# Design review: a minibinder against a PucR helix-turn-helix domain protein

The target is a PucR C-terminal helix-turn-helix domain-containing protein from Mycobacteriaceae.

Target sequence: MALEAPEQRDSNVRVFDDSMLGIAAVSAPEVTRKLSEITLGPFNALPSDERLILSETFAVWLDHNGSISEAAAALFCHPNTVRNRLRRIEEHTGRSLTAPRELAELCLAFEIAKRTAS

Starting binder sequence: MNEKIEQILKDAIERLLELIKEYEEARKKAKSEEEGREIFKEYIKGILEKIKYVRKKLSKELKKEEEEEEKQ

All structures and binding changes described here are computed from modelled interfaces rather than measured.

Candidate 1. Y43E replaces binder Tyr43, which lies against target Pro100 and hydrogen-bonds to its backbone. Predicted binding is essentially unchanged, so the starting design remains the reference. Glu43 still touches Pro100 without the hydrogen bond, and the pose shifts, bringing binder Phe40 and Ile44 onto the proline while Tyr23 leaves it. These neighbours may compensate for the missing ring.

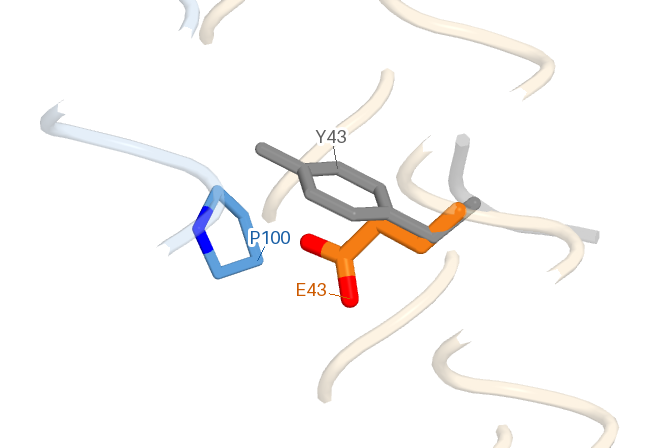
Y43E beside target Pro100, with the old side chain gray, the new one orange and target residues blue. These views use one predicted model apiece and draw its polar contacts as dashes; some don't hold up in repeat predictions, and the text doesn't count them.

Candidate 2. In L9I/L62E/E70L, binder Leu9 starts against target Ile112, Leu62 against target Arg115, and Glu70 without a steady partner. The set is predicted to improve binding greatly and becomes the reference. Ile9 keeps the Ile112 contact, Leu70 stays clear of the target, and Glu62 forms a salt bridge with Arg115. Pairing that positive charge is a plausible source of the gain, though none of the replacements is tested alone.

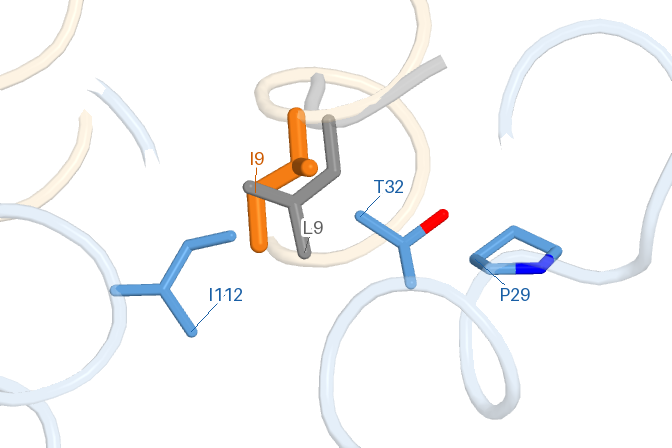
L9I with target Pro29, Thr32 and Ile112.

Candidate 3. I47L/I51Y/R55E alters the middle of the binder's second helix. Ile47 touches target Leu103, Ala104 and Cys107; Ile51 touches target Cys107, Leu108 and Glu111; and Arg55 makes a salt bridge with that glutamate. The combination is predicted to impair binding severely, and no reliable pose emerges. Glu55 would put like charges together and Tyr51 could crowd the nonpolar patch, but their effects cannot be separated.

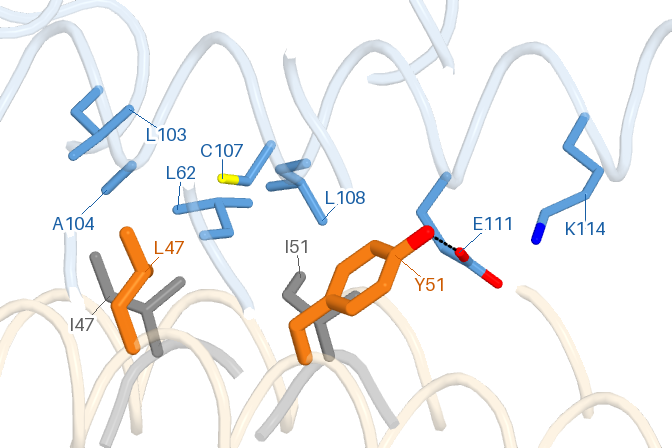
I47L/I51Y near target Leu103, Ala104, Cys107, Leu108 and Glu111.

Candidate 4. Y23R exchanges a ring in the binder's first helix, resting on target Pro100, for a flexible cation. This one replacement is predicted to impair binding sharply, leaving the binder's placement uncertain. Arginine probably cannot reproduce the ring's packing, either against the proline or within the binder.

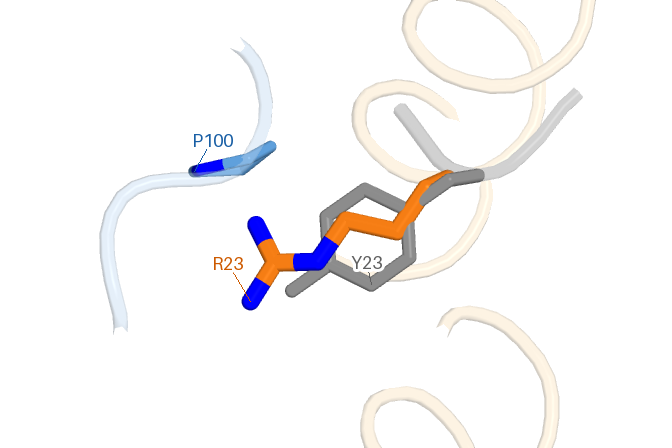
Y23R next to target Pro100.

Candidate 5. E6M/I51V/L58I changes binder Glu6, which touches target Pro29, Ile51, on target Cys107, Leu108 and Glu111, and Leu58, on target Arg115. The model predicts strongly impaired binding and gives no dependable pose. Valine may underfill position 51, and the β-branched Ile58 is less suited to a helix than leucine, but either explanation is tentative.

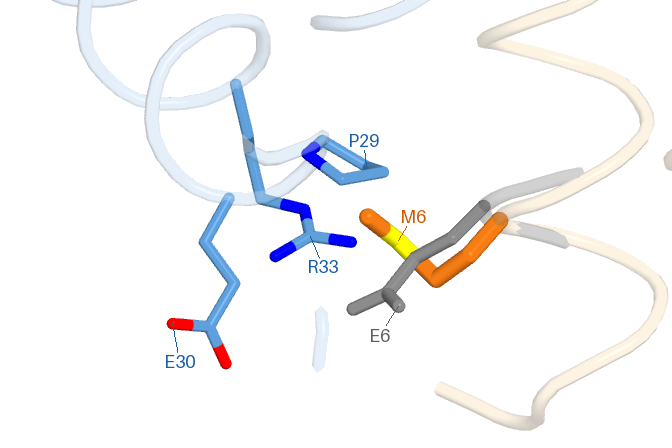
E6M near target Pro29, Glu30 and Arg33.

Candidate 6. F40Y adds a hydroxyl to binder Phe40, which contacts target Leu103. It is predicted to impair binding. Tyr40 sits against target Thr98 and Pro100 and hydrogen-bonds to the backbone of Leu97, Thr98 and Ala99. Meanwhile the Leu103 contact disappears, as do those of binder Lys41 with target Asn65 and binder Ile44 with target Leu62. The new hydrogen bonds apparently do not repay the lost packing.

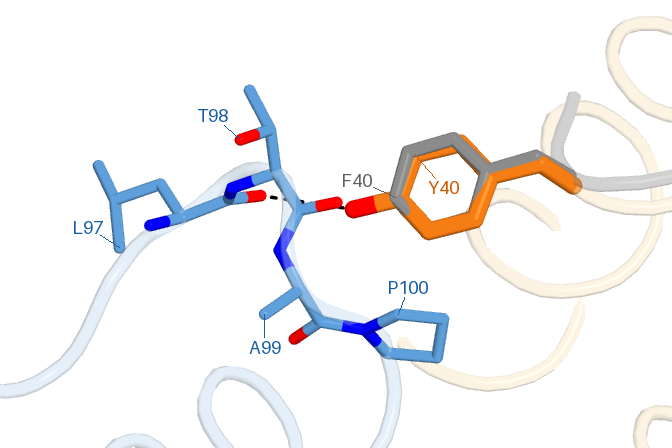
F40Y with target Leu97, Thr98, Ala99 and Pro100.

Candidate 7. L48F enlarges binder Leu48, whose only partner is target Leu62. A large predicted improvement in binding makes this the reference. Phe48 reaches target Trp61, Leu62, Asn65, Gly66 and Leu103, suggesting that the ring fills a hollow that leucine leaves partly empty. The pose also shifts: binder Lys10 gains a hydrogen bond to the backbone of target Ser27, and binder Tyr43 leaves target Pro100.

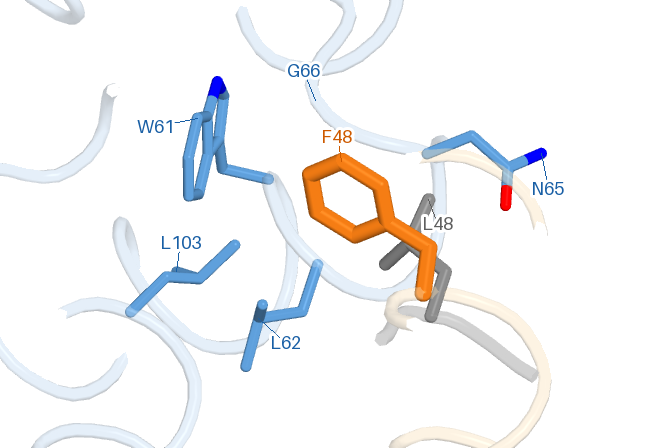
L48F among target Trp61, Leu62, Asn65, Gly66 and Leu103.

Candidate 8. K10W/L17W/L58E replaces binder Lys10, hydrogen-bonded to the backbone of target Ala25 and Ser27, Leu17, on target Leu21, and Leu58, on target Glu111 and Arg115. Together they are predicted to impair binding heavily, and the model cannot settle on a pose. The tryptophans may be too bulky for this face of the first helix, and Glu58 could be repelled by Glu111.

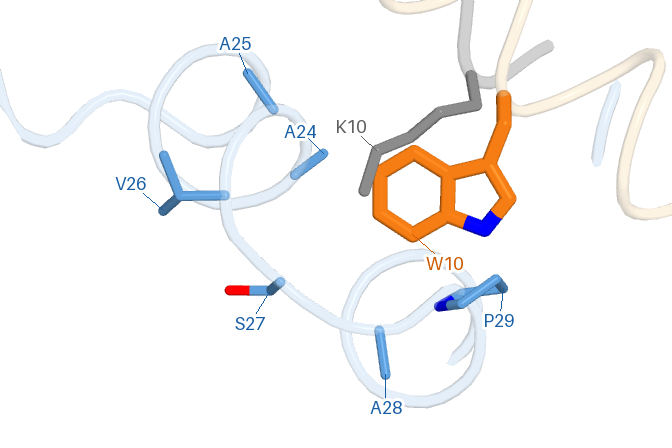
K10W beside the target stretch from Ala24 to Pro29.

Candidate 9. I20D/F48L/L58M restores leucine at the site of binder Phe48, while changing Ile20, on target Pro100 and Arg101, and Leu58, on target Glu111 and Arg115. Binding is predicted to be greatly impaired. Asp20 retains only Arg101, Met58 only Arg115, and Leu48 only target Leu62 and Asn65. Given candidate 7, losing the ring likely contributes, and a carboxylate at position 20 may add to the cost.

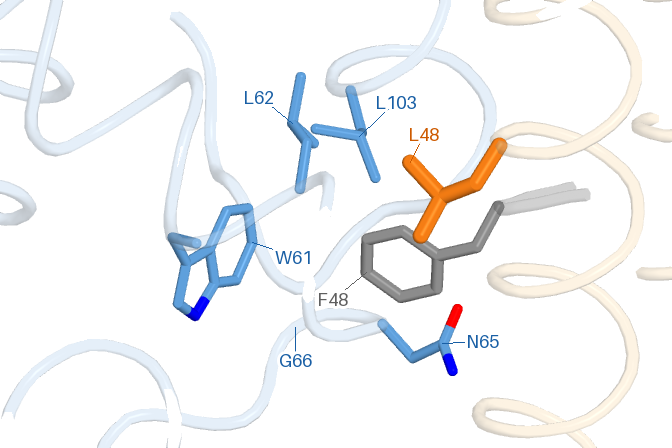
F48L with target Trp61, Leu62, Asn65, Gly66 and Leu103.

Candidate 10. I20L/F40V/L58R involves binder Ile20 and Phe40, both now on target Pro100, and Leu58, beside target Glu111 and Arg115. Here the prediction is badly impaired binding, with no trustworthy complex. Arg58 would bring a positive charge close to Arg115, and the other replacements could disturb the fit around the proline; the cause is unresolved.

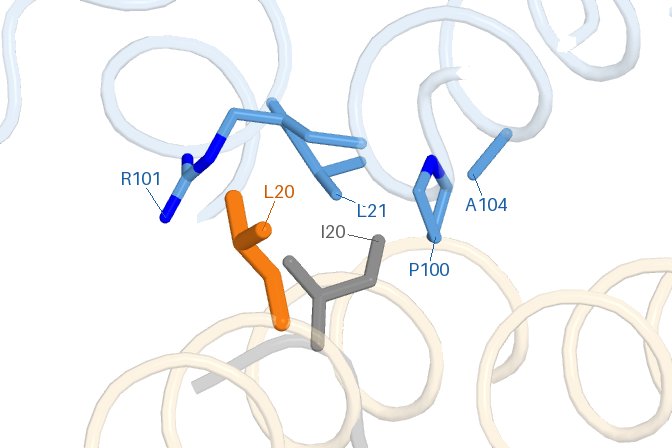
I20L near target Leu21, Pro100, Arg101 and Ala104.

Candidate 11. I13L/I47Y/L58D changes binder Ile13, which meets target Leu21, Ala24, Ala25 and Leu108, along with Ile47, on target Pro100, and Leu58, on target Glu111 and Arg115. The trio is predicted to impair binding substantially and yields no convincing pose. Tyr47 may be too large for its site, while aspartate at 58 is both a poor helix former and a like charge near Glu111.

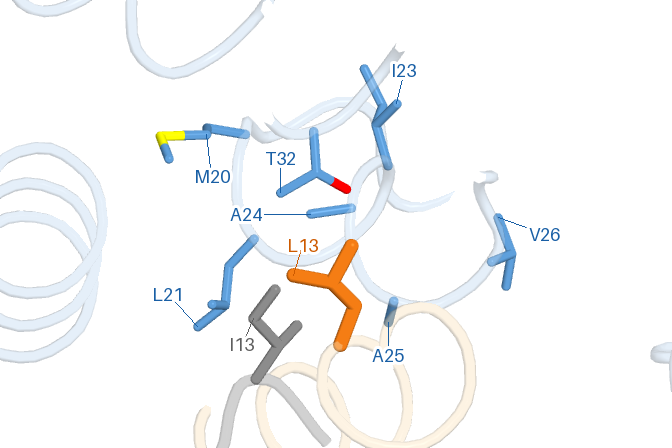
I13L near target Leu21, Ala24, Ala25 and Thr32.

Candidate 12. F40T puts a small polar side chain in place of binder Phe40, which leans on target Pro100. The replacement is predicted to improve binding and is carried forward in a new reference. Thr40 keeps the proline contact, and binder Leu17, Ile20 and Ile44 gain target Gly22, Ala104 and Thr98, respectively, although Ile51 and Leu58 each lose a partner. Less bulk may let the helices settle closer to this target loop, consistent with the cost of the larger tyrosine.

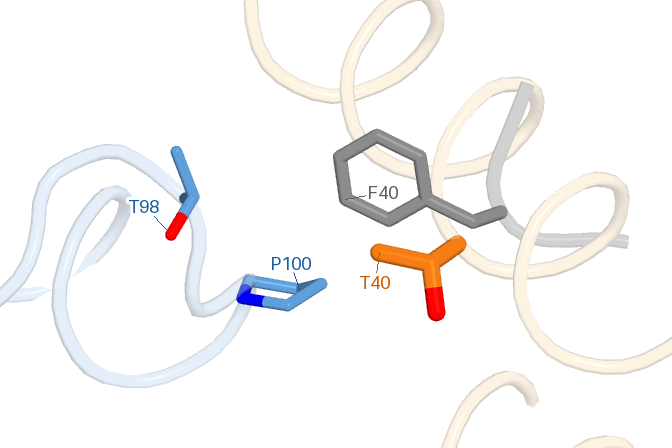
F40T beside target Thr98 and Pro100.

Candidate 13. Y23V shortens binder Tyr23, still on target Pro100. Valine is predicted to impair binding, even though it touches the same proline. The contacts alone do not explain this, but together with Y23R it suggests that the broad ring offers packing or helix support that neither substitute supplies.

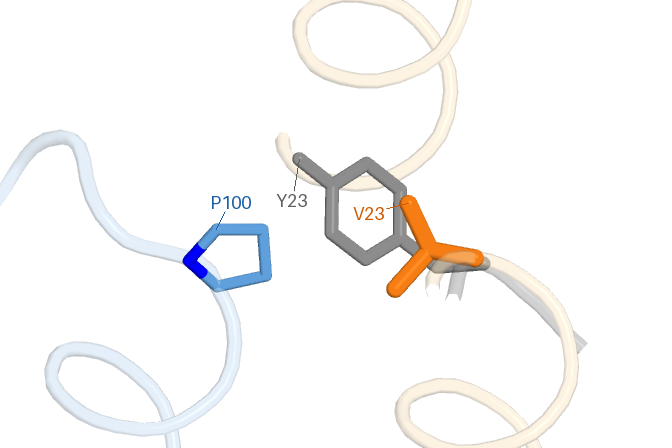
Y23V against target Pro100.

Candidate 14. K10Q removes the charge from binder Lys10, a hydrogen-bond donor to the backbone of target Ala25 and Ser27. Predicted binding holds level, and the reference stays. Gln10 bonds to Ala25 alone, so neither the charge nor the Ser27 bond appears essential.

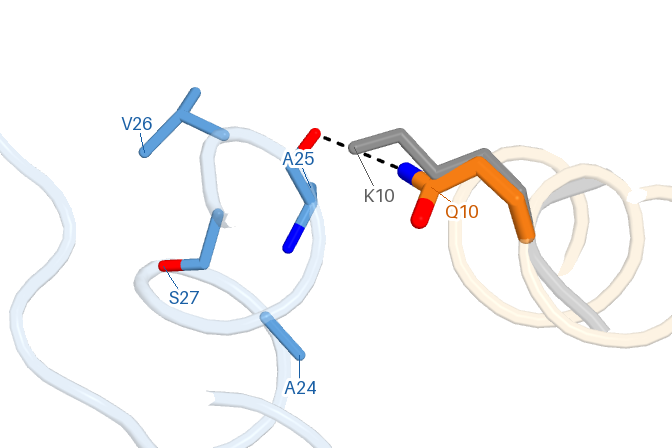
K10Q with target Ala24, Ala25, Val26 and Ser27.

Candidate 15. K10Q/E14R/L19I combines that same replacement with changes to binder Glu14, which grazes target Ala25, and Leu19, which has no steady partner. There is no appreciable change in predicted binding. Gln10 hydrogen-bonds to the backbone of target Ala24 and Ala25, Arg14 remains marginal and Ile19 stays off the target, which probably explains the tolerance.

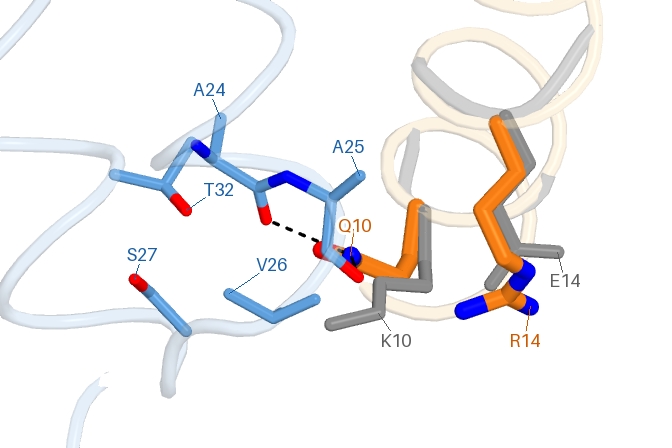
K10Q/E14R near target Ala24 to Ser27 and Thr32.

Candidate 16. E14R by itself reverses the charge of binder Glu14, at the fringe of target Ala25. The model rates binding about the same. Arg14 makes no lasting contact, as expected of a position that mostly faces solvent.

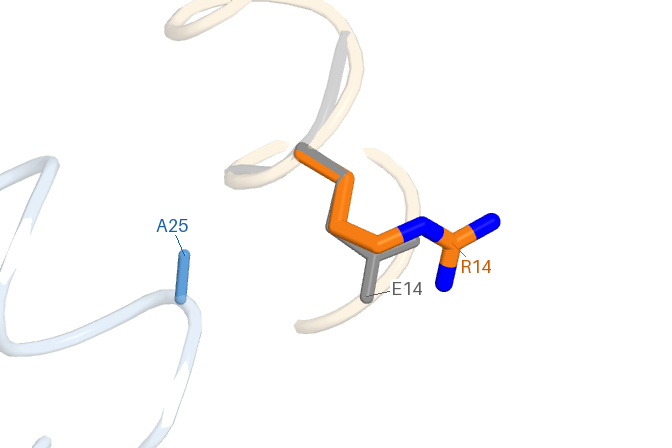
E14R near target Ala25.

Candidate 17. L17I/I44G/L58Y replaces binder Leu17, on target Leu21 and Gly22, Ile44, on target Thr98, Pro100 and Leu103, and Leu58, on target Arg115. These are predicted to impair binding drastically, and the pose becomes indeterminate. Gly44 is a natural suspect because it removes a well-packed side chain and loosens the helix, but it is not isolated.

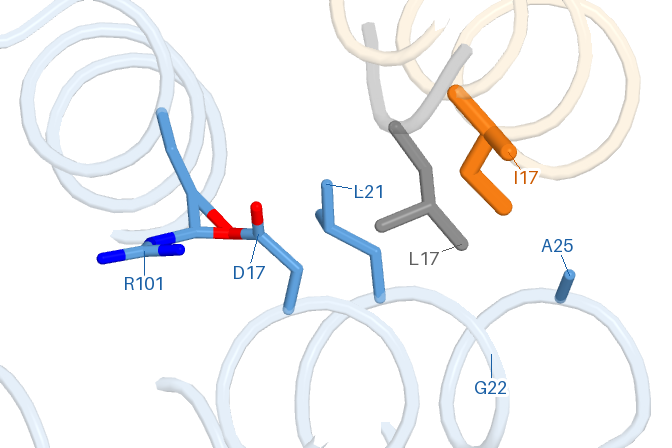
L17I with target Asp17, Leu21, Gly22, Ala25 and Arg101.

Candidate 18. I13A trims binder Ile13, which touches target Ala24, Ala25 and Leu108. Predicted binding barely moves. Ala13 keeps both alanines and loses Leu108, while binder Leu17 trades target Gly22 for Asp17 and binder Lys10 loses its bond to Ala25. A methyl group seems sufficient against these small target side chains.

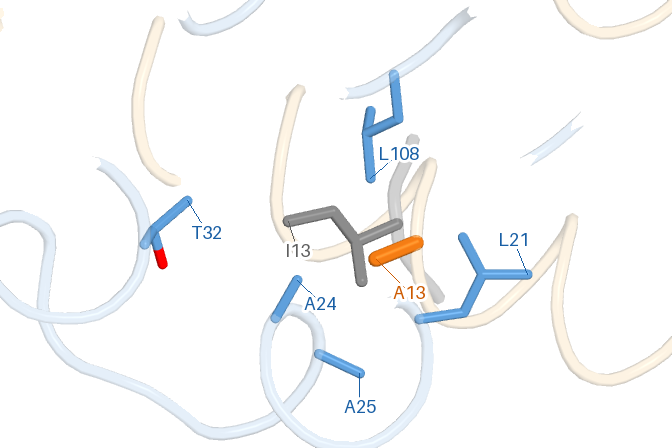
I13A among target Leu21, Ala24, Ala25, Thr32 and Leu108.

Candidate 19. E6F/K10Q/E14R changes binder Glu6, on target Pro29, together with Lys10 and Glu14, both near target Ala25. The predicted effect on binding is negligible, so the set is not adopted. Phe6 spreads over target Ala28, Pro29 and Thr32, Gln10 bonds to the backbone of Ala25 and Ser27, and Arg14 to that of Ala25. The added contacts may be too exposed to matter.

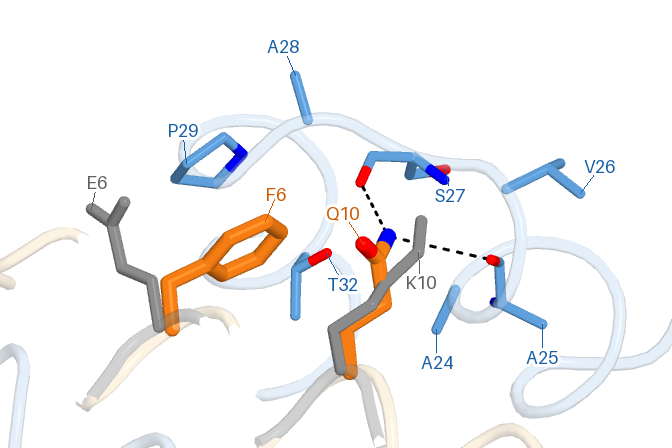
E6F/K10Q beside target Ala24 to Pro29 and Thr32.

The best design is candidate 12, which carries L9I/F40T/L48F/L62E/E70L and is predicted to bind far better than the starting design, with a confidently modelled interface.

Final binder sequence: MNEKIEQIIKDAIERLLELIKEYEEARKKAKSEEEGREITKEYIKGIFEKIKYVRKKLSKEEKKEEEEELKQ

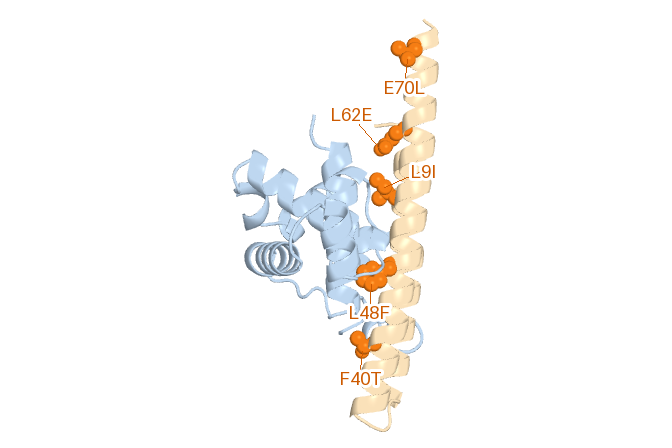
The final complex, with the target pale blue, the binder pale orange and side chains that differ from the start shown as orange spheres.

The predictions favor a nonpolar binding face bordered by complementary charges. The clearest preferences are for phenylalanine at binder position 48, against target Trp61, Leu62 and Leu103, and for tyrosine at 23 and the compact threonine at 40, both beside target Pro100. Binder Leu16, Leu17, Ile20, Ile44, Ile47 and Ile51 cover the target surface around Leu21 and from Pro100 to Leu108, while Ile9 meets target Ile112. At the border, binder Glu24 pairs with target Arg101, Arg55 with target Asp63 and Glu111, and Glu62 with target Arg115, though none of these pairs is tested alone.

Binder positions 6, 10, 13, 14 and 19 accept some replacements without predicted gain. The predictions argue against arginine or valine at 23 and tyrosine at 40. They also suggest caution over glycine, charge or extra bulk at the central aliphatic positions, and over replacing binder Leu58. Every candidate that changes Leu58 fares much worse, but always with other replacements present, so its own importance remains uncertain.